Client: The target is the Holliday junction resolvase RuvC from Alphaproteobacteria: MLAIAPCTRGVAYACFEGPLSPVDWGLKRTKGKNKNVEGFKAVNALVERLQPDVIVLHEYALPGVRRSQRVRRLQHLIATYAHAQAIEVRRYTRRDIEKVFKKLGAATRYEIAQVIAGQVHAFGHRLPPPRKLWMTEDPRMTLFEAAALALTYFGERGLLPDEGP

The starting nanobody, numbered sequentially, is: QVQLQESGGGLVQAGGSLRLSCAASGSIDNMLSMDWDRQAPGKQRELVATIFVGDFTLYADSVKGRFTISRDNAKNTVYLQMNSLKPEDTAVYYCNAISDDENDQLVIYWGQGTQVTVSS

Predicted complex (target, then binder):
């Protein structure tokens, strides 16, 4: 399973072989005038190397969801590519993600990242400090966007540990 | 500004073949895809084939197995090989290119079209 989160800085991704078992992750940065071409080439290389059976993406169709038109075009291109390769595509809204992480005790974007860092050993040292209101968000948060998609996929299938009473 | 020019249209008998070309007057930066569309008289324009960055392709169901899109990056040219042509393939065929500009805005380049006529 390969989770992909395109963003203004490039393409964040996380590949999992099991619910808490990441095998590759990162941010493929893009700059200059060829951002979507470079972003897509990065995804194509990831898919060729990792051979995922499913690609997990955000669902942007809901009212109030905001992403740049360029990022939306890149995500559409990735979805079209996955379909042409006969790779299953799963899409999650922000609400879908929130439902899964609420069961794990997280409500905010940062709390979701805290849960991911606590449950996925490889990500524990990658959690940035909480930002203050005047600060820009740390670029490392994009990894946790991709990881949140991945854990939502497994949580939907009942494969994540619960907090429990 | 880069311009697209289609060529290779004409009259052909049913069961025949044609190869359309779409030549760009220069390189298109940040090009995401090149498409062939067609429009028959009194009908809506429809997508025929697309070649994306990374050279993967999509086809309309009506042309799958008969048409092949390809490109030559050295010549800035996209081709549509049309085999086993049917009278229903009669249309004006248009080439399009889709890119992002330096301001991350969508840019569409349009060709003028080339007529394909398939006689029974």
């Amino acid at each position: 399973m390969l989770a992909i989160a395109p963003c203004t800085r490039g393409v964040a991704y996380a590949c999992f072989e099991g619910p808490l078992s990441p095998v590759d992750w990162g941010l493929k940065r893009t700059k200059g005038k060829n951002k979507n071409v470079e972003g897509f080439k990065a995804v194509n290389a990831l898919v060729e190397r990792l051979q995922p059976d499913v690609i997990v993406l955000h669902e942007y169709a809901l009212p109030g969801v905001r992403r740049s038109q360029r990022v939306r075009r890149l995500q559409h291109l990735i979805a079209t590519y996955a379909h042409a390769q006969a790779i299953e595509v799963r899409r999650y809204t922000r609400r879908d993600i929130e439902k899964v992480f609420k069961k794990l005790g997280a409500a905010t974007r940062y709390e979701i990242a805290q849960v991911i860092a606590g449950q996925v050993h490889a990500f524990g040292h990658r959690l940035p400090p909480p930002r203050k209101l005047w600060m820009t968000e740390d670029p490392r948060m994009t990894l946790f966007e991709a990881a949140a998609l991945a854990l939502t996929y497994f949580g939907e299938r009942g494969l994540l540990p619960d907090e429990g009473p | 500004q880069v311009q697209l020019q289609e060529s290779g249209g004409g009259l052909v008998q049913a069961g025949g073949s044609l190869r359309l070309s779409c030549a760009a007057s220069g390189s298109i930066d940040n090009m995401l895809s090149m498409d062939w569309d067609r429009q028959a008289p009194g009908k809506q324009r429809e997508l025929v084939a697309t070649i994306f960055v990374g050279d993967f392709t999509l086809y309309a169901d009506s042309v799958k197995g008969r048409f092949t899109i390809s490109r030559d990056n050295a010549k800035n040219t996209v081709y549509l090989q049309m085999n086993s042509l049917k009278p229903e393939d009669t249309a004006v065929y248009y080439c399009n290119a889709i890119s992002d500009d330096e301001n991350d805005q969508l840019v569409i380049y349009w060709g003028q079209g080339t007529q394909v006529t398939v006689s029974s």

Consultant: All structures and binding effects here are computed predictions, not measurements.

Client: The first step is F56Y. In the binder's CDR2, F56 rests against target residues F40, L77, T80, Y81 and A84. What happens?

Consultant: It is predicted to bind far worse, and no reliable pose emerges. Tyrosine adds only a hydroxyl, so this largely nonpolar helical patch may tolerate a buried polar group poorly.

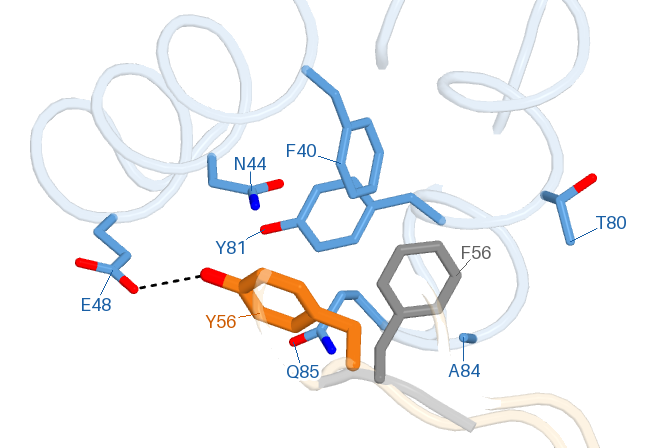
F56Y near target F40, Y81 and A84, with the old side chain gray, the new one orange and target residues blue. Throughout, dashed lines are the polar contacts of just the one model drawn; a bond that most other predictions lack is treated as absent in the text.

Client: What about F52L+F56W+D100S+L106P? Besides F56's patch, this involves F52 on target L77 and T80, D100 bonding to target N36 and R73, and L106 against R73.

Consultant: That is a large predicted loss, with no dependable placement. Reshaping both aromatic contacts and removing a salt bridge could each hurt, but their effects cannot be separated.

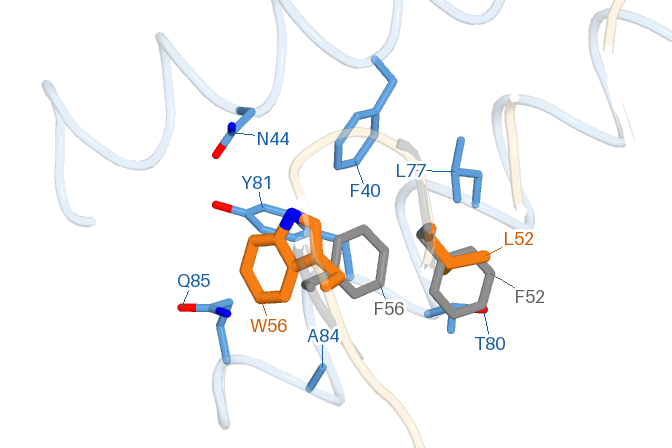
F56W and F52L, laid onto the earlier pose, near target F40, L77 and Y81.

Client: And D29M+L32F+F56Y+Q105H? Position 56 aside, D29 pairs with target K33, L32 touches target N36, and Q105 grazes target R73.

Consultant: The calculation disfavors it, so the starting design remains our reference. Its pose is too uncertain to read contacts from, though F56Y is a suspect, given its effect alone.

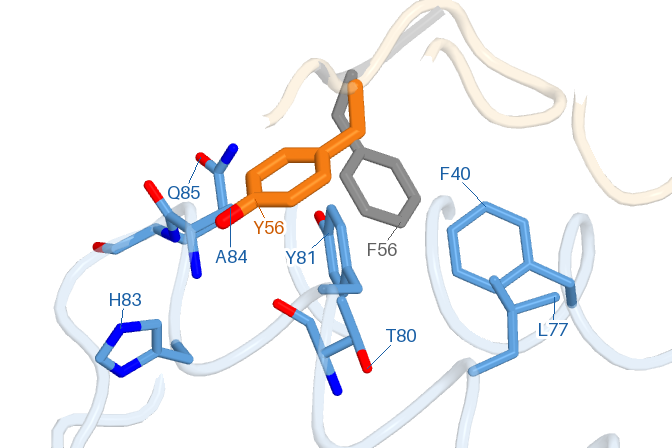
F56Y, laid onto the earlier pose, near target F40, L77 and Y81.

Client: How does N30D fare? In CDR1, N30 hydrogen-bonds to the backbone of target K33 and V37, and lies against target N34, bonding to it through its own backbone.

Consultant: It is predicted to bind far better and becomes the reference. D30 touches and hydrogen-bonds to target N34, while the other bonds and D29's salt bridge disappear. These contacts don't explain the gain, though an acid may suit the nearby target lysines.

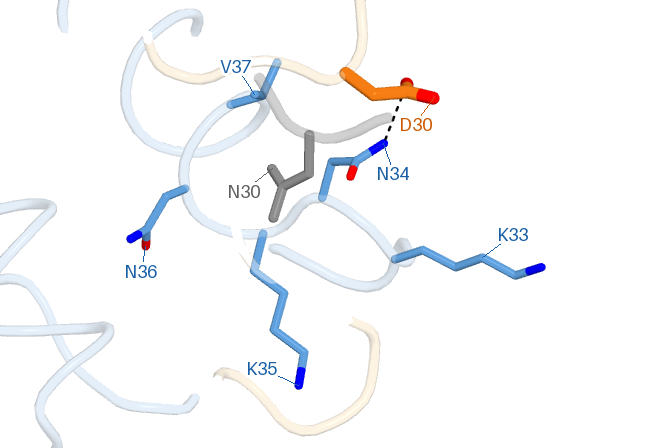
N30D beside target K33, N34 and V37.

Client: Next is L32S+F52Y+F56L+L58I. L32 meets target N36, the two phenylalanines cover the helical patch, and L58 skims target T80 and A84.

Consultant: This is inferior by the score, and the binder shifts. Y52 now meets target V37 and L77, L56 moves to target F40 and K41, and I58 takes over part of F56's site. S32 makes little contact, and D30 and D100 lose hydrogen bonds. The rearrangement may be a poor replacement for the original fit.

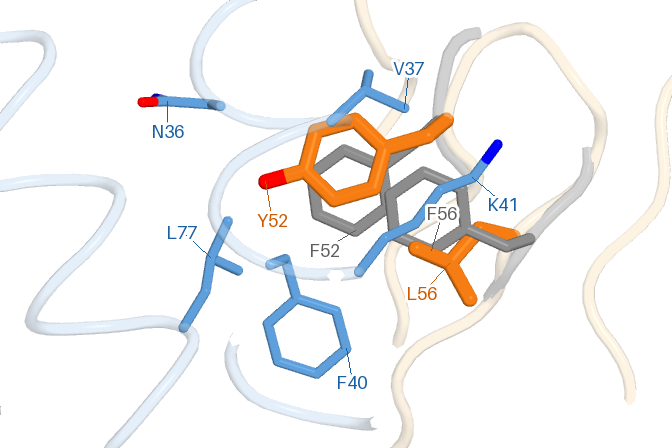
F56L and F52Y near target V37, F40, K41 and L77, with the old binder laid onto the new pose.

Client: What about F52Y alone, where the ring lies on target L77 and T80?

Consultant: It is predicted to be neutral, and the reference stays. Y52 keeps both contacts, suggesting room for a hydroxyl here.

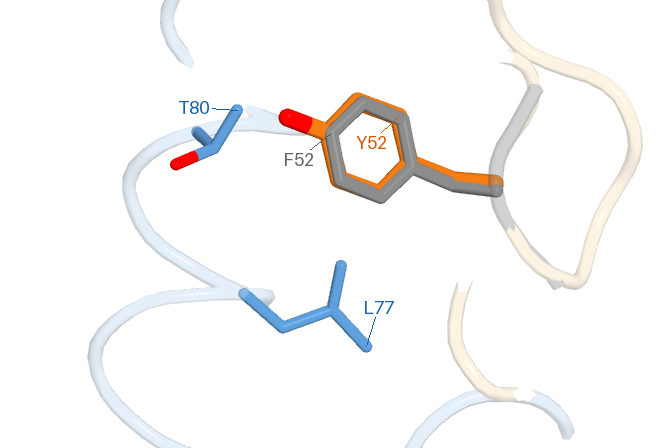
F52Y against target L77 and T80.

Client: And F56A, replacing the ring that sits among target F40, L77, T80, Y81 and A84?

Consultant: The calculation strongly disfavors it. A56 reaches only target Y81, and although F52 picks up target F40, that apparently cannot replace the surface the ring buries.

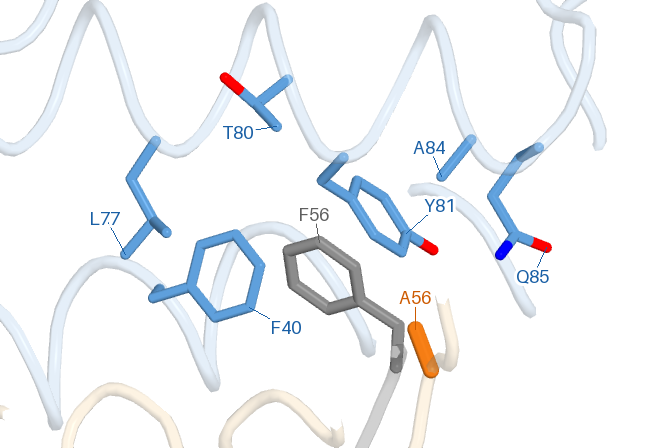
F56A among target F40, L77, T80, Y81 and A84.

Client: What does F52Y+G54V do? F52 sits on target L77 and T80, while G54 only brushes target F40 and N44.

Consultant: It gives a predicted gain and becomes the reference. V54 nestles against target F40, K41 and N44, Y52 meets F40 and L77, and L32 also reaches L77. Meanwhile D30 lets go of target N34, and V53 of F40. Since F52Y alone is neutral, the valine's added packing probably drives the gain, perhaps helped by the tyrosine.

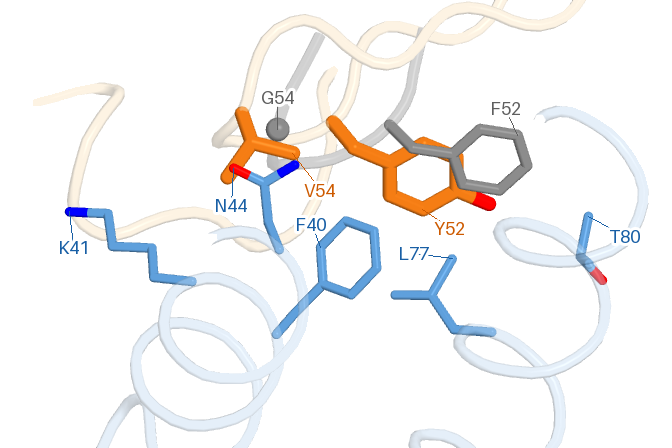
F52Y and G54V near target F40, K41, N44 and L77.

Client: Then D101N, in CDR3? D101 has only glancing contact with target G32 and K33.

Consultant: The score is about level, so it is not kept. N101 has no lasting target contact, and the charge here seems to matter little.

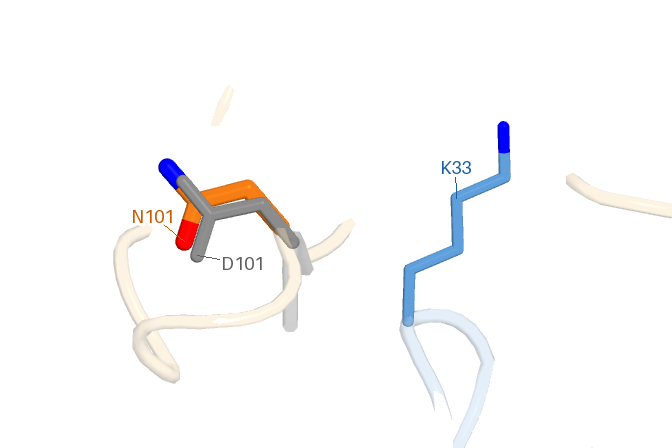
D101N near target K33.

Client: Consider M31F+V53P+S99Q+L106R. V53 contacts target V37 and K41, and L106 target R73. M31 and S99 just graze target V37 and N34, respectively.

Consultant: The calculation favors this set, and all four substitutions enter the reference. P53 touches target V37, F40 and K41, R106 stays against R73, F31 remains marginal, and Q99 has no steady partner. D30 bonds to target K33 and N34, although Y52 and V54 give up some packing. Proline may set the loop in a helpful shape, but no substitution can be credited alone.

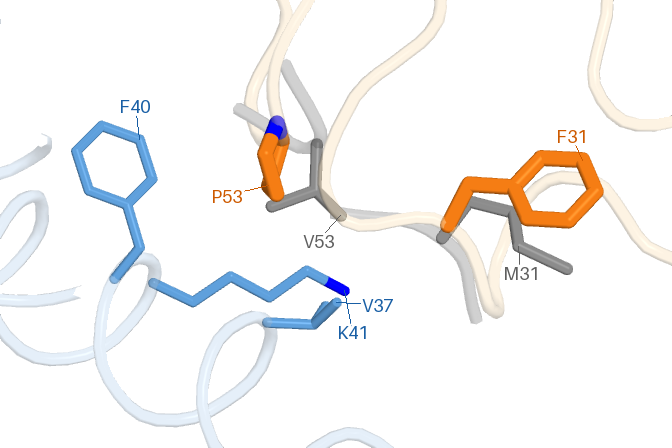
V53P and M31F near target V37, F40 and K41.

Client: How about D30S+L32I+D100E+Q105R? On the target, D30 holds K33 and N34, L32 touches N36, V37 and L77, D100 bonds to N36 and R73, and Q105 skims R73.

Consultant: Predicted binding is essentially unchanged, and the reference stands. S30 loses the aspartate's bonds, I32 keeps the leucine's partners, and R105 stays peripheral. E100 preserves both bonds and adds packing against target N36 and R70, so gains and losses may cancel.

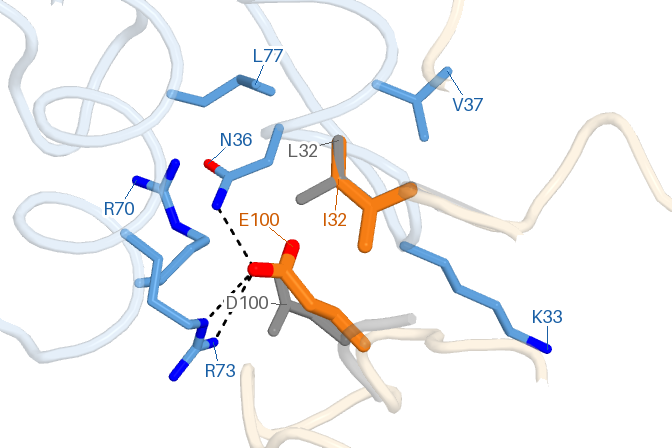
D100E and L32I near target N36, V37, R70, R73 and L77.

Client: And F31I+Y52F+F56L+D100E? F31 grazes target V37, Y52 touches target L77, F56 fills its usual patch, and D100 bonds to target N36 and R73.

Consultant: It is predicted to be strongly deleterious, with no trustworthy pose. F52 and E100 appear tolerated in other designs, which points toward F56L, though F31I could contribute.

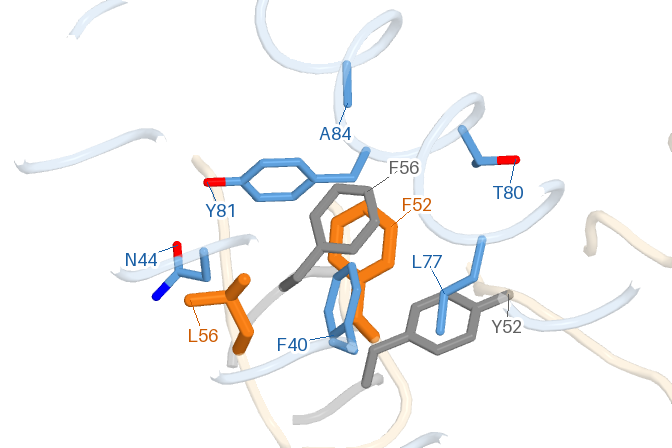
F56L and Y52F near target F40, L77, T80 and Y81.

Client: What of D30S+P53W? D30 engages target K33 and N34, and P53 lies against target V37, F40 and K41.

Consultant: The pair is far inferior by the score. S30 retains only faint contact, and W53 keeps V37 and K41 but cedes F40 to binder Y52 and V54. D30S also occurs in a neutral step, so tryptophan's bulk or the loss of proline is the likelier cause, though the effects are not separated.

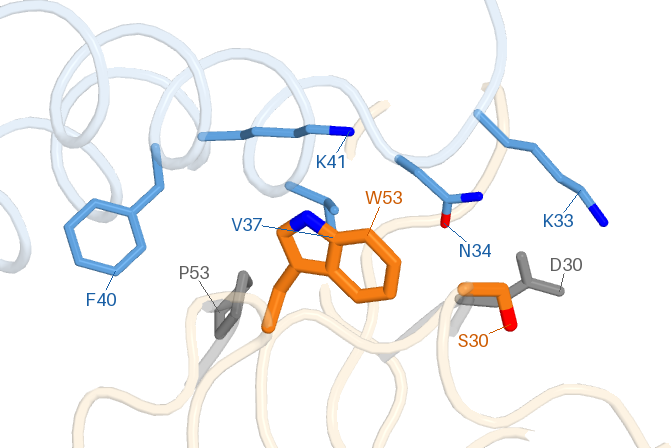
P53W and D30S near target K33, N34, V37, F40 and K41.

Client: How does D29M+Y52T+V54T+F56A compare? D29 brushes target V37, Y52 meets target L77, V54 meets target N44, and F56 occupies the helical patch.

Consultant: The predicted loss is large. A56 again touches only target Y81, T52 trades L77 for F40, and T54 contacts target F40, K41 and N44. M29 stays marginal, and D30 loses its salt bridge. Removing the F56 ring could be enough, judging by F56A alone.

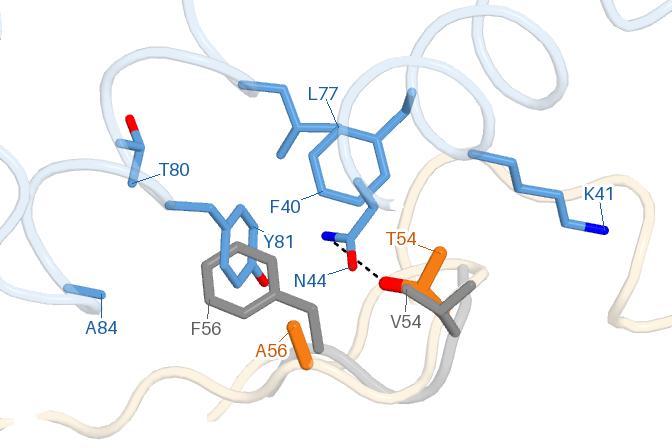
F56A and V54T near target F40, K41, N44 and Y81.

Client: And L58T+Q105R? L58 lightly touches target T80 and A84, as Q105 does target R73.

Consultant: The calculation has no real preference, so the reference is retained. T58 just reaches T80 and R105 just reaches R73, consistent with both lying at the interface's rim.

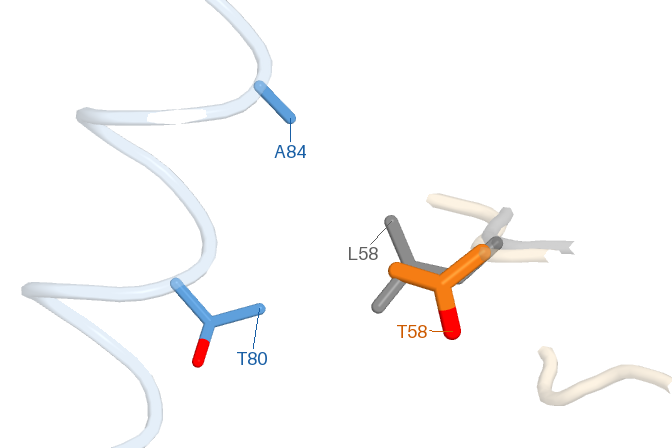
L58T near target T80 and A84.

Client: Which design comes out best overall?

Consultant: The one carrying N30D+M31F+F52Y+V53P+G54V+S99Q+L106R, which has a confidently modelled interface and is predicted to bind far better than the start: QVQLQESGGGLVQAGGSLRLSCAASGSIDDFLSMDWDRQAPGKQRELVATIYPVDFTLYADSVKGRFTISRDNAKNTVYLQMNSLKPEDTAVYYCNAIQDDENDQRVIYWGQGTQVTVSS

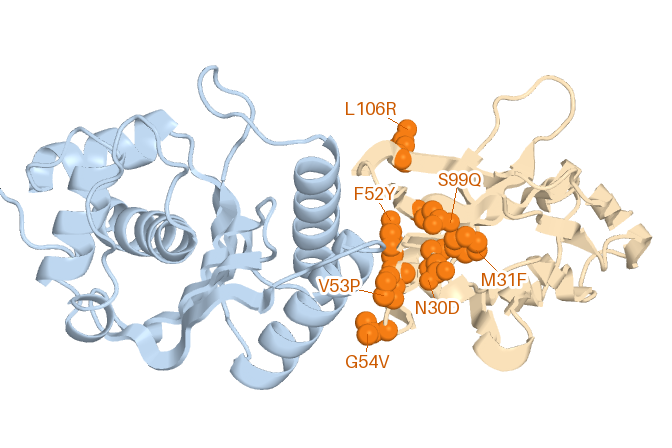
The final complex, with the target pale blue, the binder pale orange and side chains that differ from the start as orange spheres.

Client: So what does this target want from a binder?

Consultant: Above all, the predictions favor phenylalanine at binder position 56, against target F40, L77, T80, Y81 and A84. Around it they favor phenylalanine or tyrosine at 52, compact nonpolar residues such as P53 and V54 along the target helix from V37 to N44, and leucine or isoleucine at 32.

For the target's basic residues they favor acids: D30 near K33 and N34, and aspartate or glutamate at 100 for N36 and R73. Binder D104 pairs with target K35 and R70, though no step tests it. Positions 58, 101 and 105 seem more forgiving. The predictions caution against bulk at 53 and especially against replacing F56, since every design with tyrosine, tryptophan, leucine or alanine there is disfavored.